# Reading mutations in an antibody against glutaredoxin

The target is glutaredoxin from a Eubacteriaceae bacterium.

Target sequence: MKKVTIYSADACPWCVRAKRLMDANDIKYDEIKLEFDSKEFDELVERTKMQTVPQIFFGDELIGGFPELQAIVDQGKFEEMIK

Starting antibody Fv, numbered sequentially along each chain: VH: QVQLVQSGAEVKKPGSSVKVSCKASGYNFQYYTLNWVRQAPGQGLEWMGRIDLSSGTIDYNGKFKGRVTITADKSTSTAYMELSSLRSEDTAVYYCARTDPISRGIAYWGQGTLVTVSS VL: DIVMTQTPLSLPVTPGEPASISCRSSKSLLEDDGLNSLYWYLQKPGQSPQLLIYQASYRFSGVPDRFSGSGSGTDFTLKISRVEAEDVGVYYCAQNFELPYTFGGGTKVEIK

Predicted complex (target, then binder):
Amino acid sequence: MKKVTIYSADACPWCVRAKRLMDANDIKYDEIKLEFDSKEFDELVERTKMQTVPQIFFGDELIGGFPELQAIVDQGKFEEMIK
Amino acid sequence: QVQLVQSGAEVKKPGSSVKVSCKASGYNFQYYTLNWVRQAPGQGLEWMGRIDLSSGTIDYNGKFKGRVTITADKSTSTAYMELSSLRSEDTAVYYCARTDPISRGIAYWGQGTLVTVSS
Amino acid sequence: DIVMTQTPLSLPVTPGEPASISCRSSKSLLEDDGLNSLYWYLQKPGQSPQLLIYQASYRFSGVPDRFSGSGSGTDFTLKISRVEAEDVGVYYCAQNFELPYTFGGGTKVEIK
Repeated sequence: MKKVTIYSADACPWCVRAKRLMDANDIKYDEIKLEFDSKEFDELVERTKMQTVPQIFFGDELIGGFPELQAIVDQGKFEEMIK
Repeated sequence: QVQLVQSGAEVKKPGSSVKVSCKASGYNFQYYTLNWVRQAPGQGLEWMGRIDLSSGTIDYNGKFKGRVTITADKSTSTAYMELSSLRSEDTAVYYCARTDPISRGIAYWGQGTLVTVSS
Repeated sequence: DIVMTQTPLSLPVTPGEPASISCRSSKSLLEDDGLNSLYWYLQKPGQSPQLLIYQASYRFSGVPDRFSGSGSGTDFTLKISRVEAEDVGVYYCAQNFELPYTFGGGTKVEIK
């Protein structure tokens, strides 16, 4: 089973929604919180080329943000993709 | 720390062009979105366009009908906005401003560049 | 283009008293994800604009909690619970719902 990781921030409405969606579907995840205008966020963006939060990973693969997670859950593909 | 430093004030004649520069520091310039916003004296704010440096996508406010050209030089971390066919109503302070990833709003503003168009 | 209408145009206040600014959009700003793409800015005299509120109700980094935003759809409000001298300036609402991004006409807050 691949690890689910969410890069998030405080006061991030999309991050709250992503975590709520994962909780409602019994999806376990590690959370890495980032600060506004932080070096850590800048390094994440350099790696992923995604300039928003949340950023959600299945193992080492970037899935995207909340809309991408929602689509995977809505299509019933989570179990397949985490394997 | 995000910092945007713009070129100095300019005085221009009607019909000419102006090119305002915006030098970025404190972040990885090539992965973020920069906006251009202007403000005529005593007036409100007007969005002119943006460049998403990660995708290369540029969006313009159609109000300017192709008079605005936004470019960037990644090697110098500098964005440019050129406004052509200047008119007196183009007299304004021109701001560059970067989008913030958490709020997704236009959050980090340059100091502004006054462009005065007079005959 | 989405028209953003602010009221009042001018708002003289006494320090320590509350202030309230209204913003109305010509089109709903409510996104499919249940969030409103509505932003509030303050431009202090002689300064560049600064972001205060994003997504209608979230405070940007470093913004004091006396500032709060509310509303949904087309009607939005910015409140300052206790106005301080440093809060003077012009307040703008803005939408990032669709291009072109547009701003309200501004509300000038000043000490009377």

Every structure and outcome here is a computed prediction, and none has been confirmed by experiment.

## Mutant 1

The starting antibody is the first reference, with H: marking its heavy chain and L: its light chain; unprefixed residues belong to the target. Would asparagine in place of H:Asp52 in CDR-H2, with aspartate in place of L:Glu31 and tyrosine in place of L:Asp33 in CDR-L1, improve predicted binding?

Result: Yes, a predicted improvement.

L:Tyr33 gives up the aspartate's hydrogen bond to Trp14, keeps its backbone bond to Arg17, and settles against Phe66 and Pro67, a nonpolar patch well suited to an aromatic ring. H:Asn52 hydrogen-bonds to Gln51 as the aspartate did, and neither residue at L:31 steadily touches the target. The new packing is a plausible cause, but the mutations arrive together and none can take sole credit. All three are carried into the new reference.

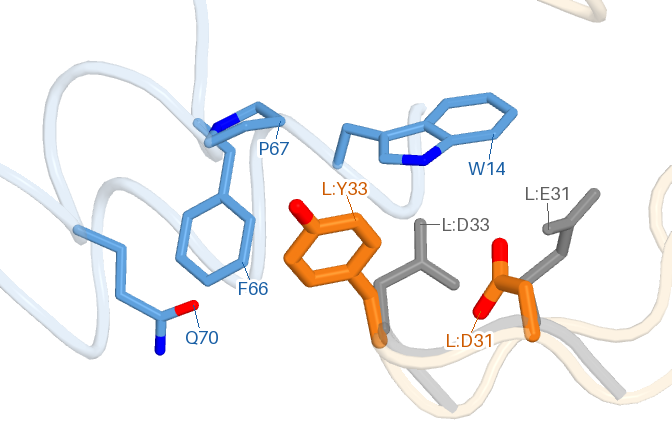
Tyrosine in place of L:Asp33 and aspartate in place of L:Glu31, with old side chains in gray, new ones in orange, and target Trp14, Phe66, Pro67 and Gln70 in blue. In every panel, a dashed line is a polar contact in that particular model; some don't hold up in repeat predictions, and the text doesn't count them.

## Mutant 2

With leucine in place of H:Pro101 in CDR-H3, is the antibody predicted to bind less or more avidly than the reference?

Result: More avidly, according to the prediction.

Proline packs against Phe41 alone, whereas leucine also reaches Val45 and Gln51. Next door, H:Ile102 picks up a contact with Phe41, while H:Tyr32 loses one. The longer nonpolar side chain probably covers this face of the target helix more fully. The mutation is kept, and this mutant becomes the reference.

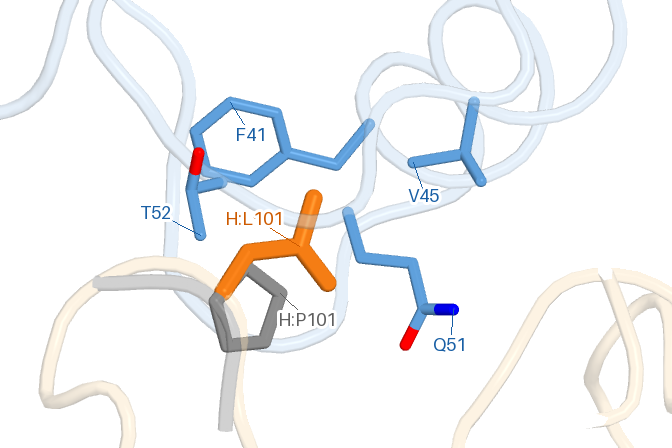
Leucine in place of H:Pro101, with target Phe41, Val45, Gln51 and Thr52.

## Mutant 3

What binding outcome is expected from methionine in place of H:Arg104 in CDR-H3?

Result: Likely greatly impaired relative to the reference.

Arginine lies against Trp14 and Thr52 and hydrogen-bonds to the backbone of Val53. Methionine preserves the packing, but has neither a positive charge nor a side-chain hydrogen-bond donor, and the Val53 bond disappears. This suggests that a long, flexible chain is not enough without arginine's polar, charged tip. The reference is unchanged.

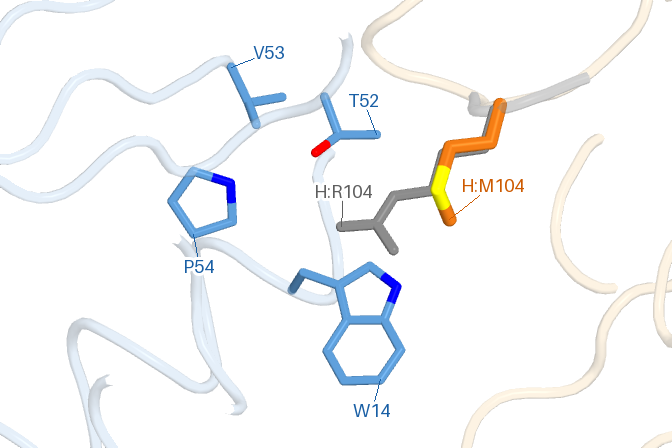
Methionine in place of H:Arg104, with target Trp14, Thr52, Val53 and Pro54.

## Mutant 4

Is the interaction likely to be reinforced by arginine in place of H:Ile102 and isoleucine in place of H:Arg104 in CDR-H3, plus tyrosine in place of L:Ser61 in CDR-L2?

Result: No, likely severely undermined.

H:Ile102 nestles among Ala9, Cys12, Phe36, Phe41 and Val53. Arginine trades most of that nonpolar enclosure for contact with Ala11 and a hydrogen bond to the Asp10 backbone, retaining only Cys12. H:Ile104 holds on to Thr52 but loses Trp14 and Val53, and L:Tyr61 lacks the serine's contact with Phe36. Any of these losses could contribute, and no mutation is kept.

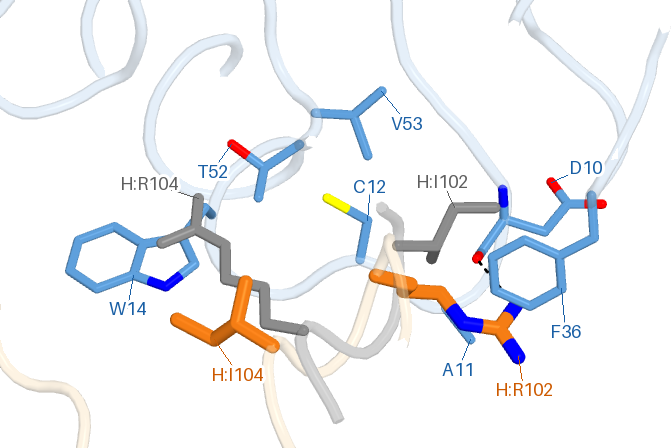
Arginine in place of H:Ile102 and isoleucine in place of H:Arg104, with target Asp10, Ala11, Cys12, Trp14, Phe36, Thr52 and Val53.

## Mutant 5

Is a mutant with valine in place of H:Arg104 likely to gain or lose affinity?

Result: Likely to lose a great deal of affinity.

The short valine only grazes Thr52, giving up both the Trp14 packing and the Val53 hydrogen bond. L:Asp31 and L:Tyr33 now touch Trp14, but apparently cannot compensate. Valine seems to lack the reach as well as the polarity of arginine, which stays.

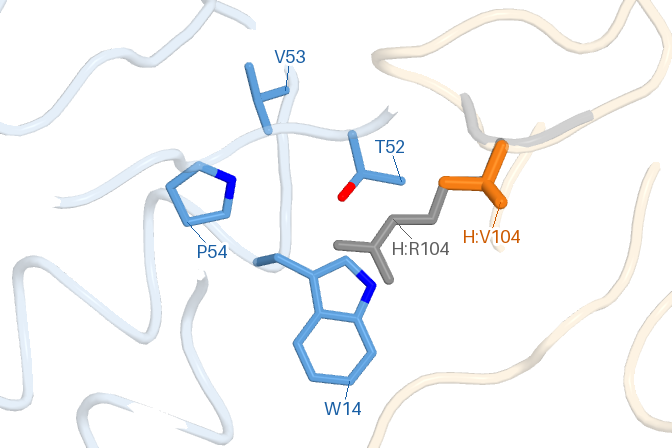
Valine in place of H:Arg104, with target Trp14, Thr52, Val53 and Pro54.

## Mutant 6

Would exchanging the reference for a mutant with valine in place of H:Ser103, in CDR-H3, improve predicted binding?

Result: No, it is predicted to be a lateral change.

Serine only brushes Trp14, and valine only brushes Phe36. Other contacts shift, including a new backbone-to-backbone hydrogen bond between H:Leu101 and Val53, with no net benefit. Despite its well-connected neighbors, this side chain seems to contribute little. Serine remains.

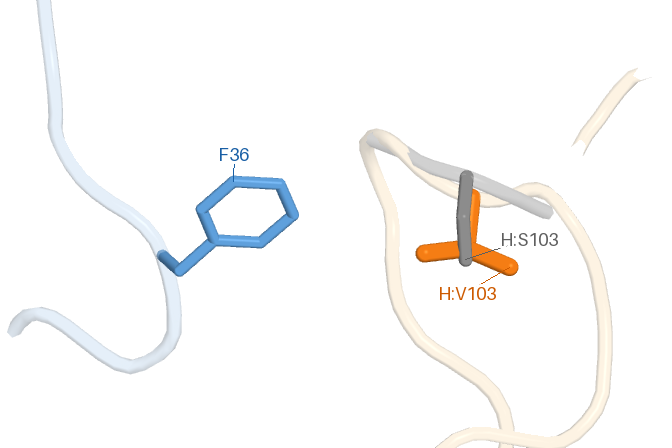
Valine in place of H:Ser103, with target Phe36.

## Mutant 7

Would asparagine in place of H:Tyr108, at the end of CDR-H3, be expected to make binding less or more avid?

Result: Binding is expected to be about equally avid.

Tyrosine rests against Asp37, which the smaller asparagine hardly reaches. H:Arg98 forms a salt bridge with Asp37, but the like-charged H:Asp100 also comes close, and H:Val2 loses its backbone bond there. These gains and losses may roughly cancel. The reference stands.

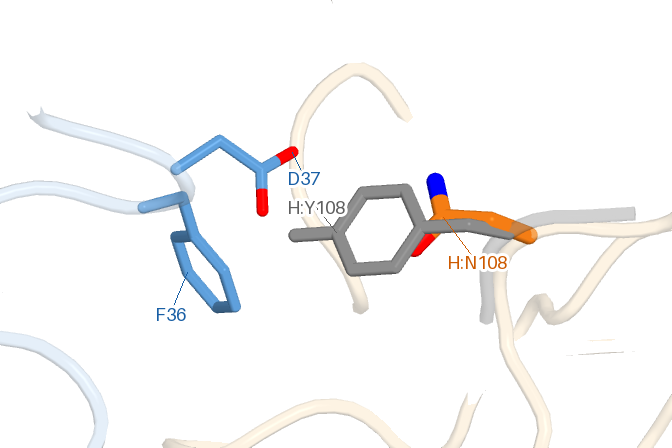
Asparagine in place of H:Tyr108, with target Phe36 and Asp37.

## Mutant 8

How is binding expected to fare with leucine in place of H:Thr33 in CDR-H1, histidine in place of H:Arg104, and tryptophan in place of L:Tyr58 in CDR-L2?

Result: Likely far poorer than in the reference.

Threonine hydrogen-bonds to Gln51 through both backbone and side chain, while leucine, with no hydroxyl, scarcely meets it. H:His104 retains Thr52 but loses Trp14 and the Val53 bond. L:Trp58 covers Ala11 and Pro13 just as tyrosine does. The heavy-chain mutations are the likelier causes, though their shares cannot be separated. None is adopted.

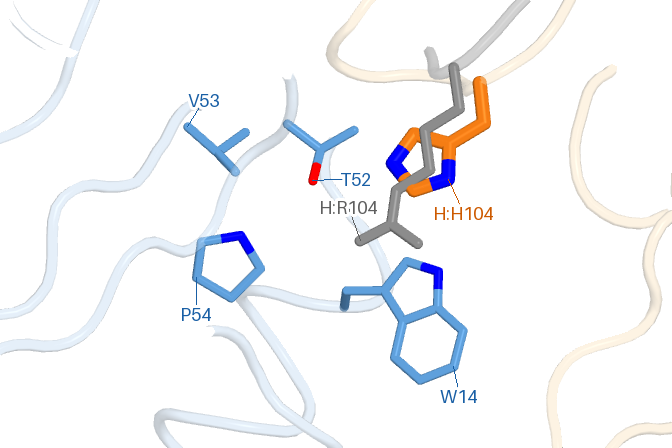
Histidine in place of H:Arg104, with target Trp14, Thr52, Val53 and Pro54.

## Mutant 9

Is glutamate in place of H:Leu101 likely to strengthen the interaction?

Result: No, it is likely to weaken it sharply.

Glutamate still touches Phe41 and Gln51 but loses Val45, and CDR-H1 sheds hydrogen bonds to Asp42, Glu46 and Gln51. Proline also misses Val45, so lost packing may be only part of the story. A carboxylate is probably costly to bury against Phe41, particularly on a helix that already carries acidic residues. Leucine stays.

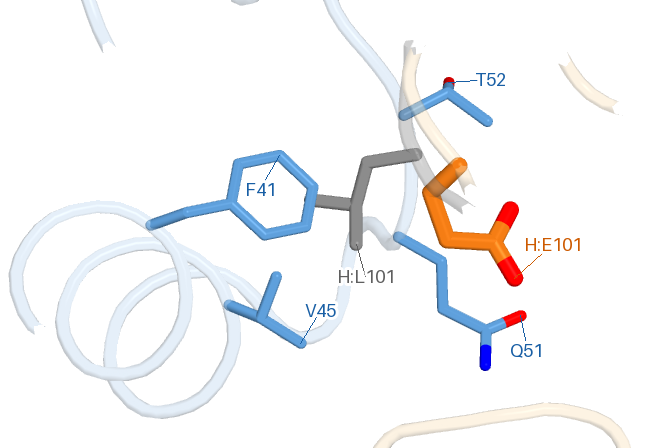
Glutamate in place of H:Leu101, with target Phe41, Val45, Gln51 and Thr52.

## Mutant 10

Should we expect a gain or loss of affinity from histidine in place of H:Tyr31 in CDR-H1, methionine in place of H:Ser54 in CDR-H2, and proline in place of H:Leu101?

Result: Likely neither; affinity probably holds.

Histidine gives up the tyrosine's packing against Lys49, but adds contact with Val45 and hydrogen bonds to Asp42 and Glu46. Methionine lies against Val45, Lys49 and Gln51, where serine made only glancing contact. Proline again reaches just Phe41, and H:Asn28 loses its bonds to Asp42. Since leucine outperformed proline earlier, the other mutations may be making up the difference, but neither is tested alone. The reference is retained.

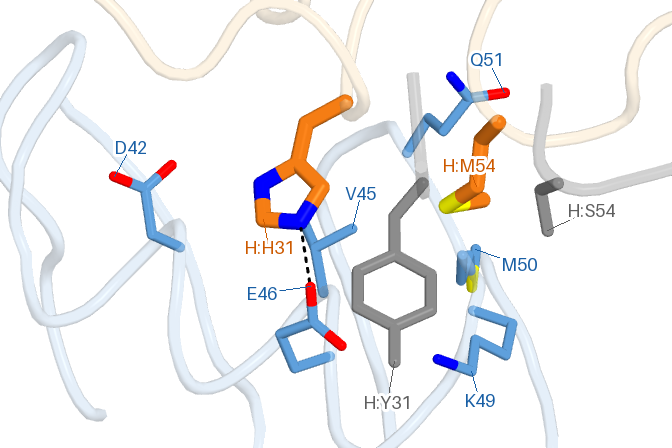
Histidine in place of H:Tyr31 and methionine in place of H:Ser54, with target Asp42, Val45, Glu46, Lys49, Met50 and Gln51.

## Mutant 11

Would proline in place of H:Asn28 in CDR-H1, tyrosine in place of H:Arg104, and leucine in place of H:Tyr108 improve on the reference in predicted binding?

Result: No, a major predicted setback.

Asparagine hydrogen-bonds to Asp42 and Glu46. Proline, lacking both a polar side chain and a backbone NH, makes no lasting contact, and H:Leu108 lets go of Asp37. H:Tyr104 reproduces the arginine's packing and even its Val53 bond, though not its charge. The loss may therefore stem from H:28, the missing charge or the combination. All three mutations are dropped.

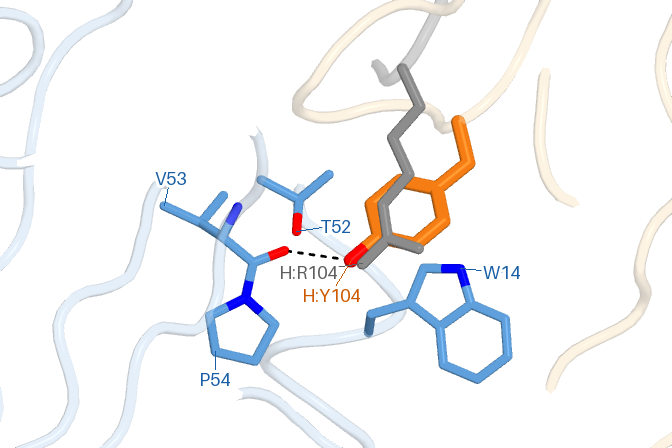
Tyrosine in place of H:Arg104, with target Trp14, Thr52, Val53 and Pro54.

## Mutant 12

Does the prediction show less or more avid binding with phenylalanine in place of L:Tyr33?

Result: About equally avid binding is predicted.

Phenylalanine keeps both the packing against Phe66 and Pro67 and the backbone hydrogen bond to Arg17. Only the hydroxyl is removed, so that group appears dispensable. The reference keeps its tyrosine.

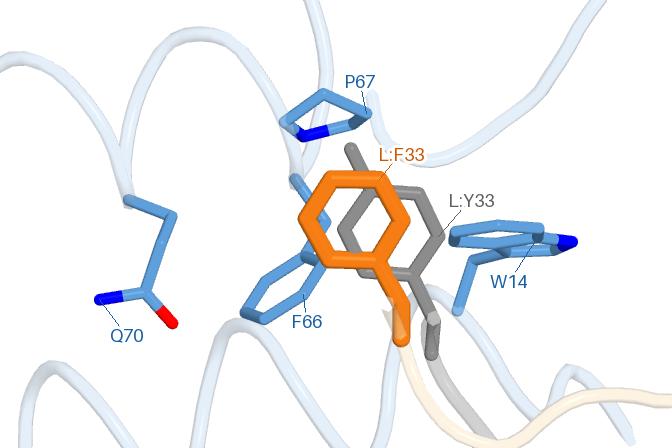
Phenylalanine in place of L:Tyr33, with target Trp14, Phe66, Pro67 and Gln70.

## Mutant 13

What is the expected effect on binding of glycine in place of H:Tyr32 in CDR-H1?

Result: Binding is likely to be heavily impaired.

Tyrosine packs against Val45 and hydrogen-bonds to Asp42. Glycine does neither, offering only a backbone bond to Gln51. H:Asn28 also loses its bonds to Asp42, and H:Val2 its bond to Asp37. Removing the ring probably leaves a gap and loosens the loop, so tyrosine is retained.

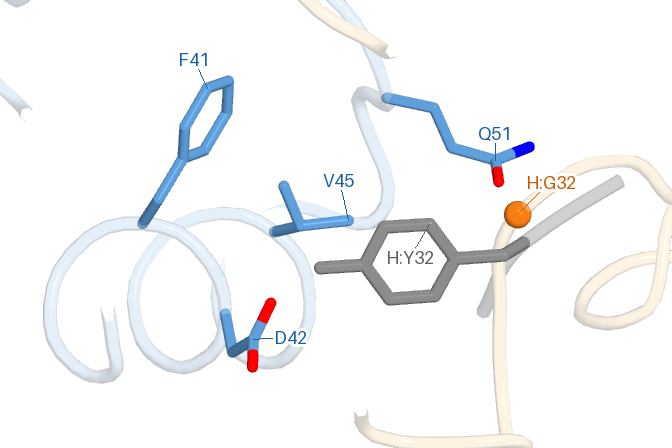
Glycine in place of H:Tyr32, with target Phe41, Asp42, Val45 and Gln51.

## Mutant 14

Is arginine in place of H:Tyr31 likely to reinforce the interaction?

Result: No, likely undermined.

Arginine preserves the packing against Glu46 and Lys49 and the backbone bond to Gln51, and adds contact with Val45 and a salt bridge to Glu46. However, it also puts a positive charge near Lys49. That repulsion, or the loss of the flat ring, may outweigh the salt bridge. The mutation is not kept.

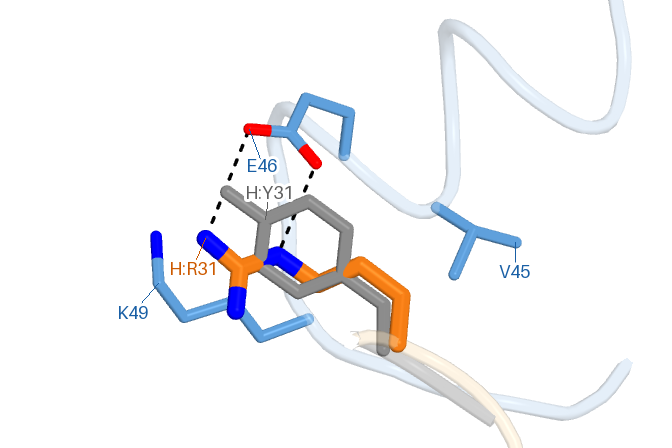
Arginine in place of H:Tyr31, with target Val45, Glu46 and Lys49.

## Mutant 15

Is affinity likely to rise or fall with valine in place of L:Tyr58?

Result: Likely neither; it should stay about level.

Valine touches Ala11 and Pro13, just as tyrosine does, while contacts around Trp14 reshuffle. These small nonpolar target residues seem to need only modest cover, which does not have to be aromatic. The reference stays as it is.

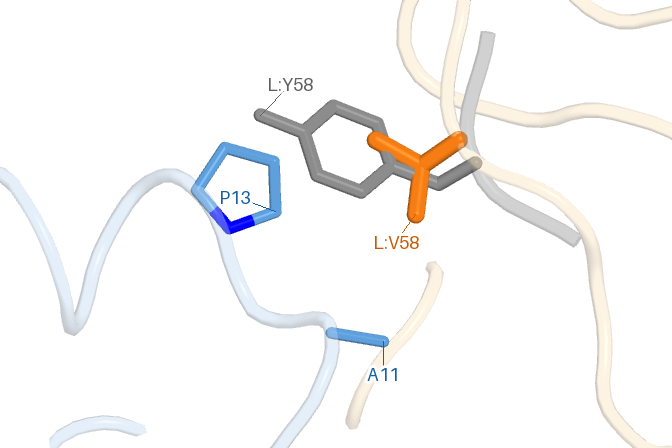
Valine in place of L:Tyr58, with target Ala11 and Pro13.

## The overall best design

Mutant 2 is the best design, carrying H:Asn52, H:Leu101, L:Asp31 and L:Tyr33. It is predicted to bind far better than the starting antibody, and its interface is modelled with confidence.

Final sequences: VH: QVQLVQSGAEVKKPGSSVKVSCKASGYNFQYYTLNWVRQAPGQGLEWMGRINLSSGTIDYNGKFKGRVTITADKSTSTAYMELSSLRSEDTAVYYCARTDLISRGIAYWGQGTLVTVSS VL: DIVMTQTPLSLPVTPGEPASISCRSSKSLLDDYGLNSLYWYLQKPGQSPQLLIYQASYRFSGVPDRFSGSGSGTDFTLKISRVEAEDVGVYYCAQNFELPYTFGGGTKVEIK

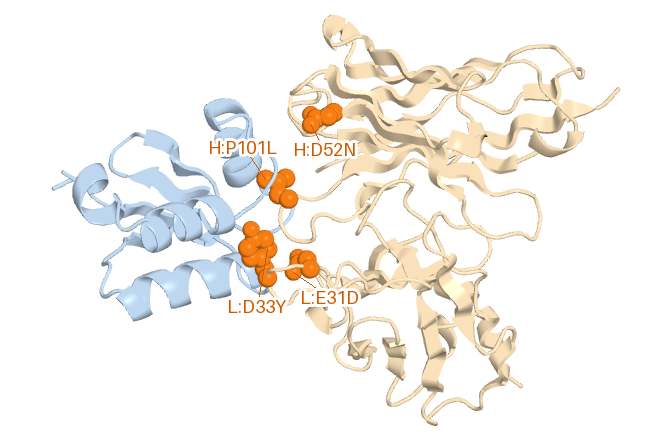
The whole final complex, with the target in pale blue, the antibody in pale orange, and side chains that differ from the start as orange spheres.

## What this target wants from a binder

The predictions favor a CDR-H3 that pairs nonpolar packing with an arginine. Leucine at H:101 covers Phe41 and Val45, and H:Arg104 lies along Trp14 and Thr52 while bonding to the Val53 backbone. Every mutant lacking that arginine fares much worse, and methionine and valine each do so alone. Between these positions, isoleucine at H:102 fills a nonpolar hollow, though it is only ever replaced alongside other residues.

In CDR-H1, the predictions favor tyrosine at H:32 against Asp42 and Val45, and tyrosine over arginine at H:31. With less certainty, they support keeping hydrogen-bonding residues at H:28, facing Asp42 and Glu46, and at H:33, facing Gln51. In the light chain, either tyrosine or phenylalanine at L:33 suits Phe66 and Pro67. H:103, H:108 and L:58 each tolerate a substitution without predicted gain.

The changes to avoid, by these predictions, are replacing H:Arg104, putting an acidic side chain at H:101, stripping the side chain from H:32, and placing a positive charge at H:31 beside Lys49.